The starting design is a 63-residue minibinder with four helices, modelled against the strands and loops of protein ApaG from Anaeromyxobacter dehalogenans.

Target sequence: MSTAVTEGIEVTVRSTFRPERSEPGRFLFSYSVRVVNQGEAPAQLVSRHWIIVDANGEREEVVGDGVVGQQPHLEPGEHFEYTSFCVLKTPHGSMRGTYRMVRDDGQAFDATIAPFPLVVPGSLN

Starting design: QSEEERKEREARELVESIKKGEPTKEKIREAMSFANKNKELMEKYLDELIDIIIEAGLLKEFL

Folding the sequences together gives this model.
């Protein structure tokens, strides 16, 4: 689990190992994201940037428009939730990144996605 | 027909159409977007959507 607040945008992420869809060398995790606009101005999530690191230190980056085919526009007090998934070659690693947010006046900022672990239970011992 | 029954039928039909045809990025993205707008449907179909994406070789597209 991770949480961070950037310019009033709270991003909280929880991950879950999915053993039924995993095998040695391919470890699947789902992650659920909650984005809350705690600020006083609207903001739209327009793009994402993920940094994924596995236990071997191998890094992967993904940049894309929106999340799960959507670019949610959040009024003050509103939230958006979604679930997606990530596959690692190792039984643990991490994800982090940003969401590009745009205000109604066109100003943009990157809301932080604080690092969260992807861990097969017991793999860190 | 309740609205809930209609939404479930639409979700099932969307997932089945992907399974019957060749899965495209666009159809799978539509299914993920639809499922994510309805949290109960997402929980129901997540594992099946994951299998479809893995078999199609599209893992990175859905991070």
């Amino acid at each position: 689990m991770s949480t961070a607040v950037t310019e009033g945008i709270e991003v909280t992420v929880r991950s879950t190992f999915r053993p039924e869809r995993s095998e040695p060398g391919r470890f699947l995790f789902s992650y659920s994201v909650r984005v809350v606009n705690q600020g006083e101005a609207p903001a739209q999530l327009v793009s994402r940037h993920w940094i994924i690191v596995d236990a071997n230190g191998e890094r992967e980056e993904v940049v894309g428009d929106g999340v799960v085919g959507q670019q949610p526009h959040l009024e003050p007090g509103e939230h958006f939730e979604y679930t997606s998934f990530c596959v690692l070659k190792t039984p643990h690693g991490s994800m982090r990144g940003t969401y590009r947010m745009v205000r109604d006046d066109g100003q943009a900022f990157d809301a932080t996605i604080a690092p969260f672990p992807l861990v097969v239970p017991g793999s860190l011992n | 027909q309740s609205e809930e029954e209609r939404k479930e039928r639409e979700a099932r039909e969307l997932v089945e159409s992907i399974k019957k045809g060749e899965p495209t990025k666009e159809k799978i993205r539509e299914a993920m977007s639809f499922a994510n707008k309805n949290k109960e449907l997402m929980e129901k179909y997540l594992d099946e959507l994951i299998d479809i994406i893995i078999e199609a070789g599209l893992l990175k597209e859905f991070l």

Binder helix 3 lays I50 and I53 against target F85, while its D47 and D51 form salt bridges with target R18 and R21. Helix 2 lies by the target's V68 loop, and helix 4 and the tail reach target E60, V62 and V87.

All structures and binding outcomes here are computer predictions, not measurements. Each step makes swaps in the current lead, the best binder so far.

## Step 1: Helix 2 and the tail

What do M32N, E61Y and L63E do? Binder M32 grazes target V68, E61 grazes target R48, and L63 rests against target V62 and C86.

Predicted binding is reduced, and the swaps are dropped. No reliable pose emerges, though a charge at 63 may suit its hydrophobic surroundings poorly.

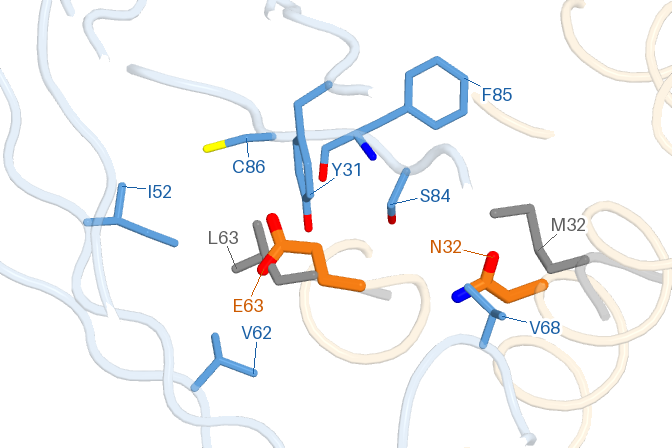
L63E and M32N near target V62, V68 and C86, with old side chains gray, new ones orange and target residues blue. Here and below, any dashes link polar atoms that lie close in one sampled model; the text follows the consensus of the predictions, so the two can differ.

## Step 2: The middle helices

How do S33H, L46N and I53M fare? The old residues respectively skim the target's V68 loop, touch its R18 and lean on its F85.

The modelled interaction gets weaker, so the starting design stays. The binder cannot be placed confidently, leaving the cause open.

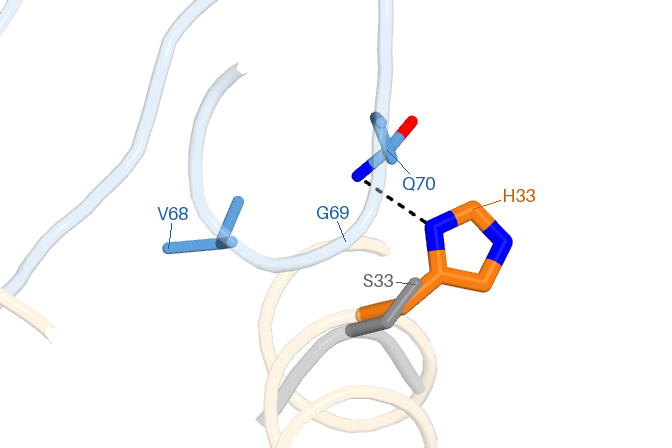
S33H beside target V68, G69 and Q70.

## Step 3: Methionine at the tip

What if L63M alone replaces the leucine lying against target V62 and C86?

Predicted binding is improved, and this becomes the current lead. M63 keeps those contacts and a backbone hydrogen bond to target R48, and adds target I52. Its longer, flexible side chain probably reaches further across this hydrophobic patch.

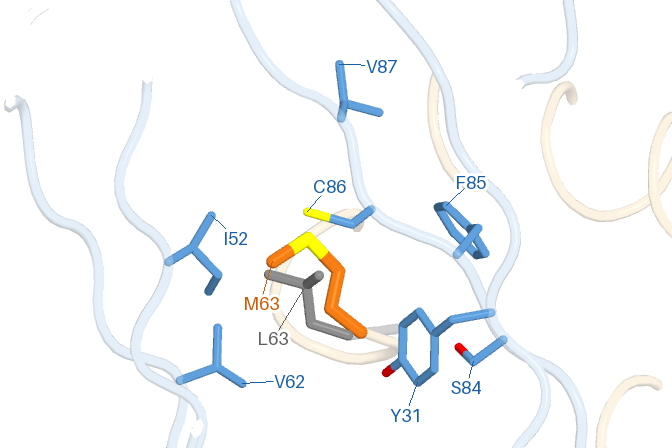
L63M among target I52, V62 and C86.

## Step 4: Rings and a charge reversal

What follows from L46Y, L59F and K60D? Binder L46 touches target R18, L59 sits against target F85 and V87, and K60 pairs with target E60.

The set is predicted to weaken binding and is discarded. There is no dependable pose, but an aspartate facing target E60 could be repelled.

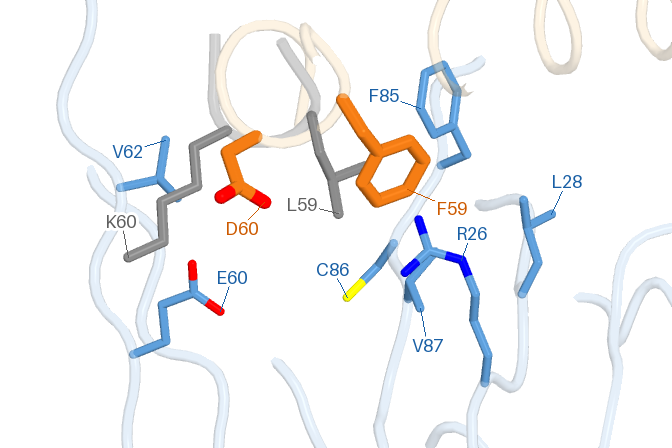
L59F and K60D near target E60, F85 and V87.

## Step 5: Helix 1

Does K7L matter, given that the lysine has no lasting target contact?

Predicted binding is essentially unchanged, so K7 stays. The leucine also lies away from the target, which probably explains the result.

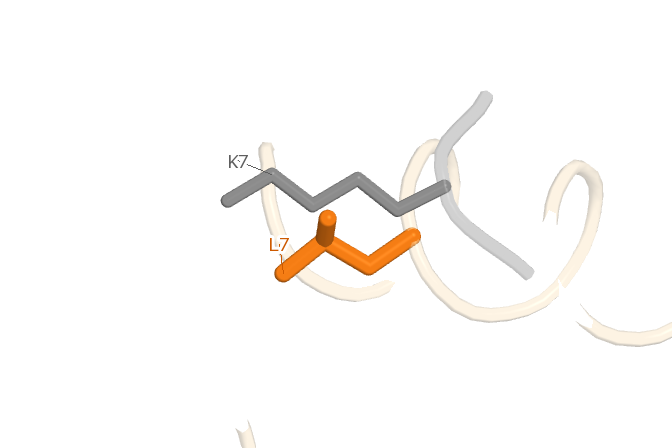
K7L, with no target residue close enough to draw.

## Step 6: Across three helices

What comes of V15I, L46Q and E61D? Binder V15 is off the interface, L46 meets target R18, and E61 makes a backbone hydrogen bond to target R48.

The modelled interaction holds about level, and nothing is carried forward. Q46 adds target F85, I15 stays clear, and D61 keeps the backbone bond, which presumably depends little on the side chain.

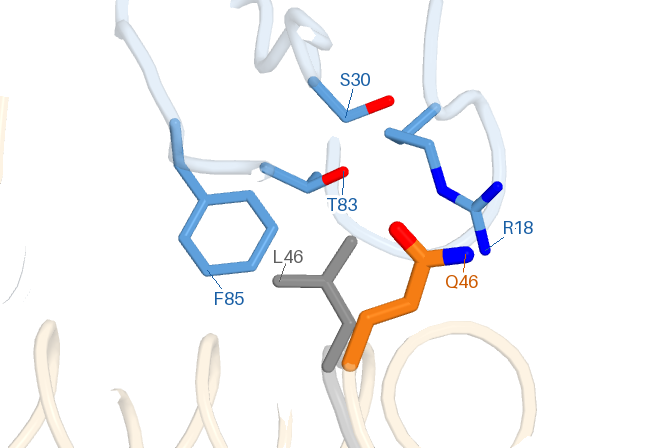
L46Q near target R18 and F85.

## Step 7: Three leucines

How does the design respond to I53L, I54L and M63L? The isoleucines touch target F85 and R26 respectively, and M63 covers target I52, V62 and C86.

Predicted binding is reduced, and the current lead stands. L53 keeps target F85 and L54 adds target R21 and L28, but L63 loses target I52. Salt bridges to target R18 and E60 also disappear. Undoing step 3 is a likely contributor.

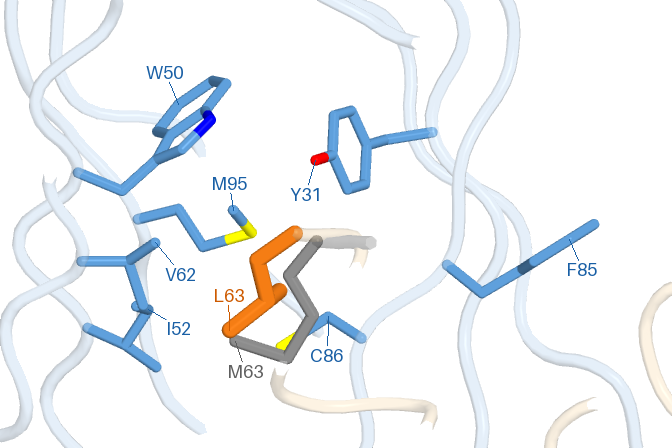
M63L among target I52, V62 and C86.

## Step 8: Branching and bulk

What happens with I50L and E61W? Binder I50 nestles against target L28 and F85, while E61 has its backbone bond to target R48.

The pair is predicted to weaken binding and is left behind. Both positions keep their contacts, and L50 adds target R21, but binder D47 loses its bridge to target R18. Altered branching at 50 might shift the helix, although the tryptophan could also be responsible.

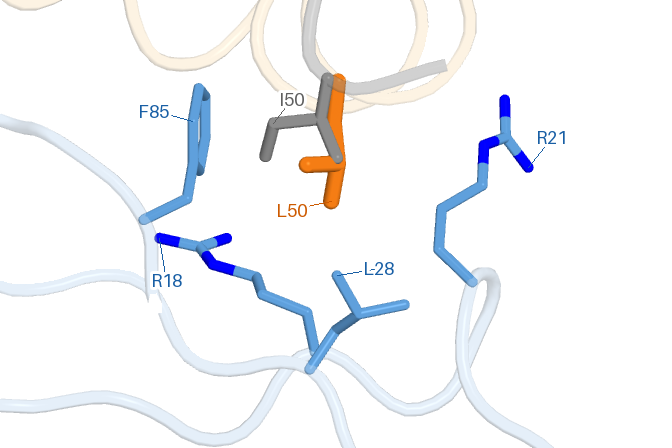
I50L beside target R21, L28 and F85.

## Step 9: Glycine in helix 3

Where do L46Q, D47G and L58M take the design? Binder L46 touches target R18, D47 bridges to that arginine and lies against target R21, and L58 has no stable partner.

The modelled interaction gets weaker, so none is kept. Q46 adds target F85 and M58 remains free, while G47 retains only a backbone bond to target R21. Glycine plausibly costs both side-chain contact and helix stability.

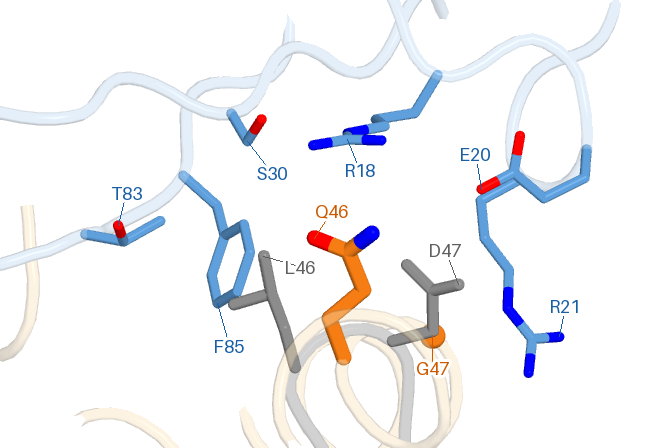
L46Q and D47G near target R18, R21 and F85.

## Step 10: Across the binding face

What is the effect of M32N, L46Y, I50L and K60H? In order, the old residues graze target V68, touch target R18, press on target L28 and F85, and pair with target E60.

Predicted binding is reduced, and the set is dropped. Without a trustworthy pose the cause is uncertain, though mostly neutral histidine would replace lysine poorly in a salt bridge.

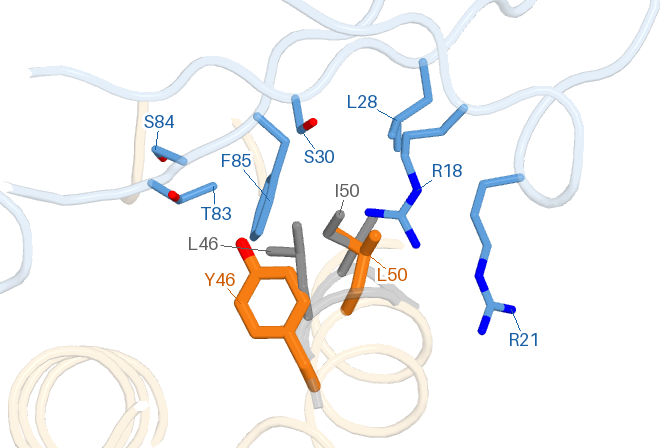
I50L and L46Y near target R18, L28 and F85.

## Step 11: Removing charges

How do S2T, R29A, L46Q and D47F play out? Binder S2 is off the interface, R29 touches target G69, and L46 touches target R18. D47 bridges to that arginine but also sits near the like-charged target E20.

The modelled interaction gets stronger, and all four enter the current lead. F47 lies along target R18, E20 and R21, Q46 moves to target F85, A29 only skims the target, and T2 stays clear. Added packing or relief of charge repulsion may help, but no swap can be credited alone.

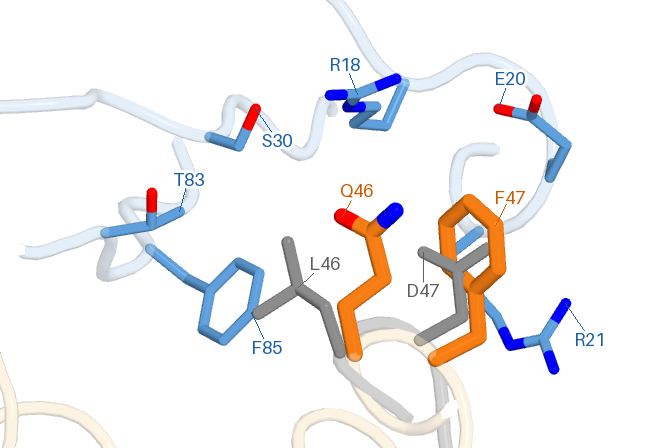
D47F and L46Q beside target R18, E20, R21 and F85.

## Step 12: Three aromatics

What do N36Y, L59W and M63Y bring? Binder N36 touches target Y82 and hydrogen-bonds to the target T83 backbone. L59 meets target F85 and V87, and M63 occupies the target's I52 patch.

Predicted binding is about the same, so the swaps are not adopted. Y36 shifts to target V68 and Q70, W59 loses target V87, and Y63 keeps its patch while adding hydrogen bonds. Gains and losses may cancel.

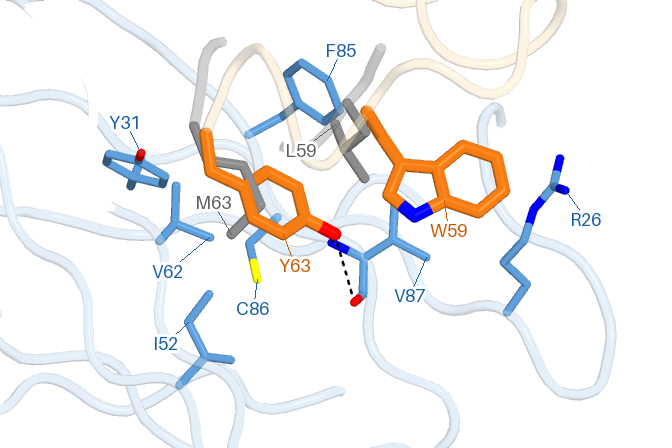
M63Y and L59W near target I52, F85 and V87.

## Step 13: Histidine and tyrosines

What about A29H, N36Y and K60Y? Binder A29 grazes target V68 and G69, N36 engages target Y82 and T83, and K60 bridges to target E60 while touching target V62.

Predicted binding is sharply reduced, and the current lead stays. H29 still only grazes, Y36 lies along target F80 to Y82, and Y60 trades the salt bridge for a hydrogen bond. Since N36Y was tolerated in step 12, the lost charge pair is a reasonable suspect.

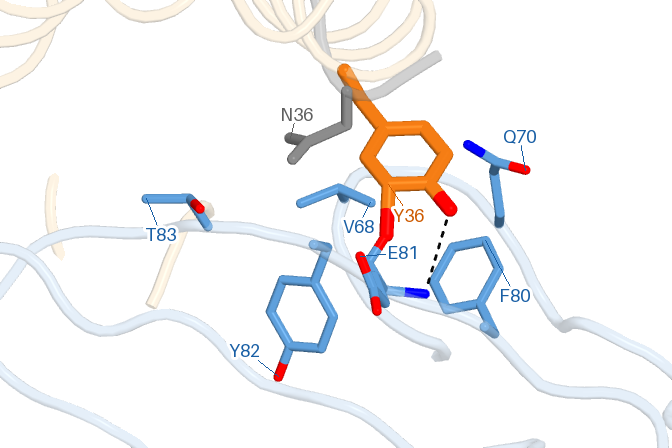
N36Y beside target F80, E81 and Y82.

## Step 14: Helices 3 and 4

How do M42N, Q46V, D51E and K60Y compare? Binder M42 and Q46 touch target T83 and F85, while D51 and K60 bridge to target R21 and E60.

The modelled interaction gets far weaker, and all are discarded. N42 and V46 lose steady contact, E51 switches to target R26, and Y60 again offers target E60 only a hydrogen bond. K60Y recurring in a steep decline suggests the lysine matters, though lost helix 3 packing may contribute.

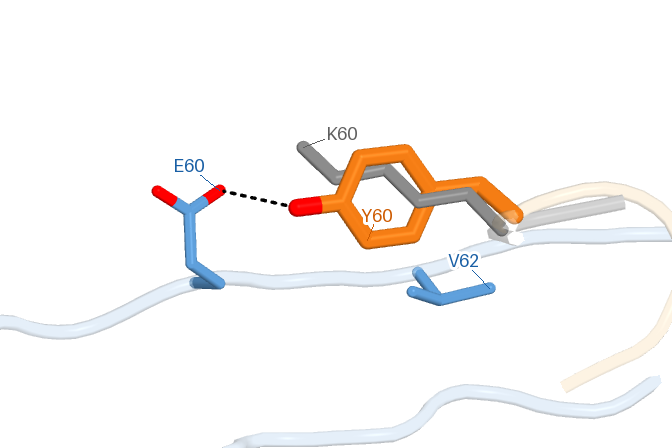
K60Y beside target E60 and V62.

## Step 15: A polar residue at 59

What happens when L59N replaces the leucine resting on target F85 and V87?

Predicted binding barely moves, so L59 remains. N59 keeps target F85 but loses target V87, suggesting that the latter contact is dispensable.

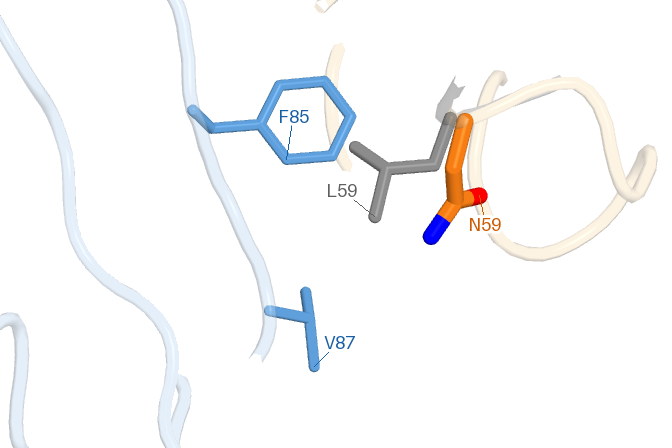
L59N near target F85 and V87.

## Step 16: Neighbours on helix 2

Do M32W and S33H make a difference? Binder M32 now lies against target V68 and F85, and S33 hydrogen-bonds to target Q70.

The modelled interaction is roughly unchanged, and neither is kept. W32 meets target S84 and F85, while H33 touches target V68 and bonds to the target G69 backbone. This looks like an even exchange of contacts.

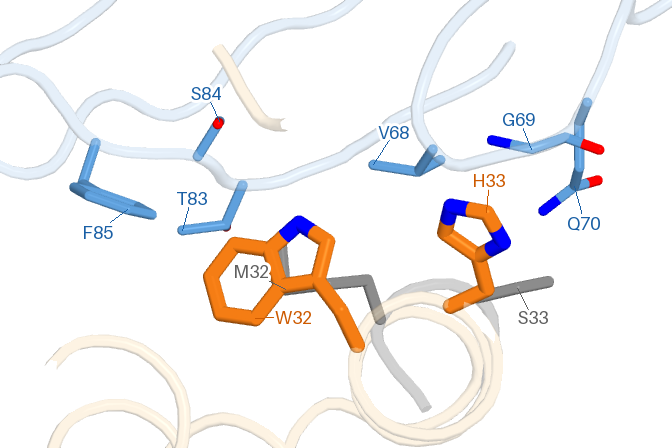
M32W and S33H near target V68, G69 and F85.

## Step 17: A loop and helix 3

What results from N38S and I53L, when neither old residue steadily touches the target in the current lead?

The pair is predicted to strengthen binding, and both are carried forward. L53 reaches target F85, while S38 remains off the interface. Renewed packing on that ring is a plausible reason, though an effect of serine on the binder's loop cannot be excluded.

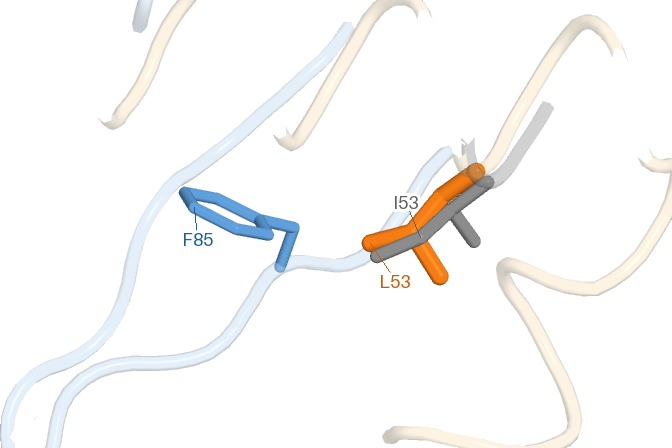
I53L beside target F85.

## Step 18: Helices 1 and 4

How do S17G, L59I and E61D fare? Binder S17 has no regular contact, L59 touches target F85, C86 and V87, and E61 makes the backbone bond to target R48.

Predicted binding is slightly improved, and all three join the current lead. I59 keeps target F85 and V87 but not C86, D61 preserves the bond, and G17 stays clear. The contacts do not explain this small gain.

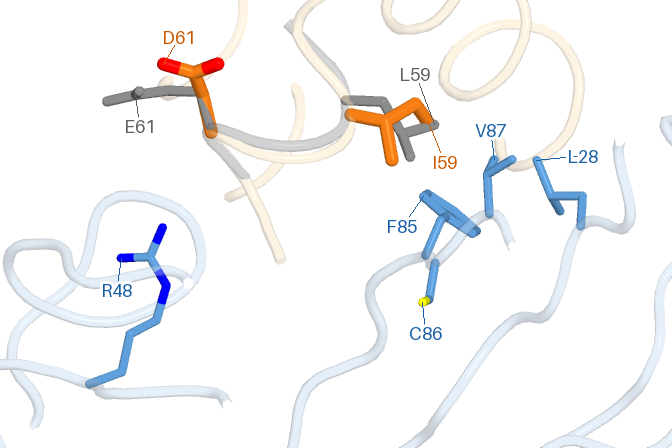
L59I and E61D near target R48, F85 and V87.

## Step 19: Replacing phenylalanines

What follows from F34V, F47D and I54L? Binder F34 is off the interface, F47 lies along target R18, E20 and R21, and I54 just brushes target R26 and L28.

The modelled interaction gets stronger, and the swaps are kept. D47 restores the salt bridge to target R18, L54 settles against target R26 and L28, and V34 makes no steady contact. Charge pairing and closer packing may both help, but their shares cannot be separated.

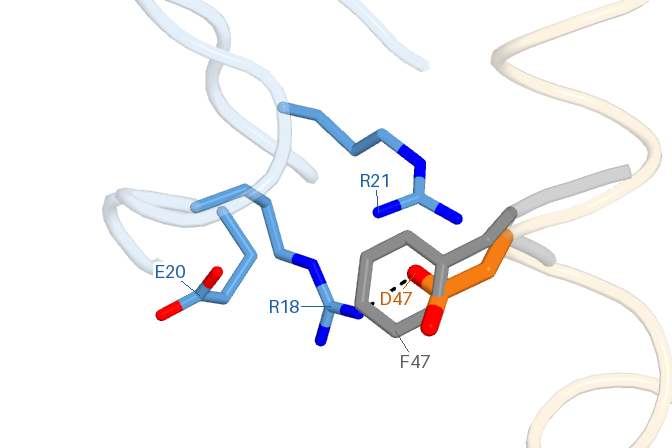
F47D beside target R18, E20 and R21.

## What the predictions favor

The design from step 19 is the best overall, with predicted binding far stronger than at the start. It carries S2T, S17G, R29A, F34V, N38S, L46Q, I53L, I54L, L59I, E61D and L63M.

Final design: QTEEERKEREARELVEGIKKGEPTKEKIAEAMSVANKSKELMEKYQDELIDILLEAGLIKDFM

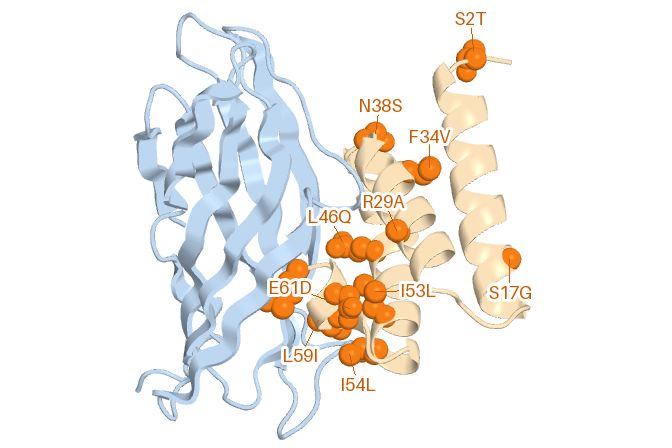
The final complex, with the target pale blue, the binder pale orange and side chains that differ from the start as orange spheres.

The predictions favor mostly hydrophobic packing around target F85, supplied by binder M32, Q46, I50, L53 and I59, with L54 extending it to target R26 and L28. Position 59 is forgiving, as even asparagine is tolerated. The clearest single preference is methionine over leucine at binder position 63, reaching target I52.

Around this core, the favored design matches charges: binder D47 and D51 face target R18 and R21, and binder K39 and K60 face target E81 and E60. K39 was never varied, and both aspartate and phenylalanine at 47 appear in improved designs. Binder N36, D61 and F62 add hydrogen bonds involving backbone atoms.

The predictions argue against replacing binder K60, especially with tyrosine, and against asparagine at 32, glycine at 47, tyrosine at 46, leucine at 50 or glutamate at 63. Each of those warnings comes from combined swaps, so the best supported is the most often repeated: keep a lysine opposite target E60.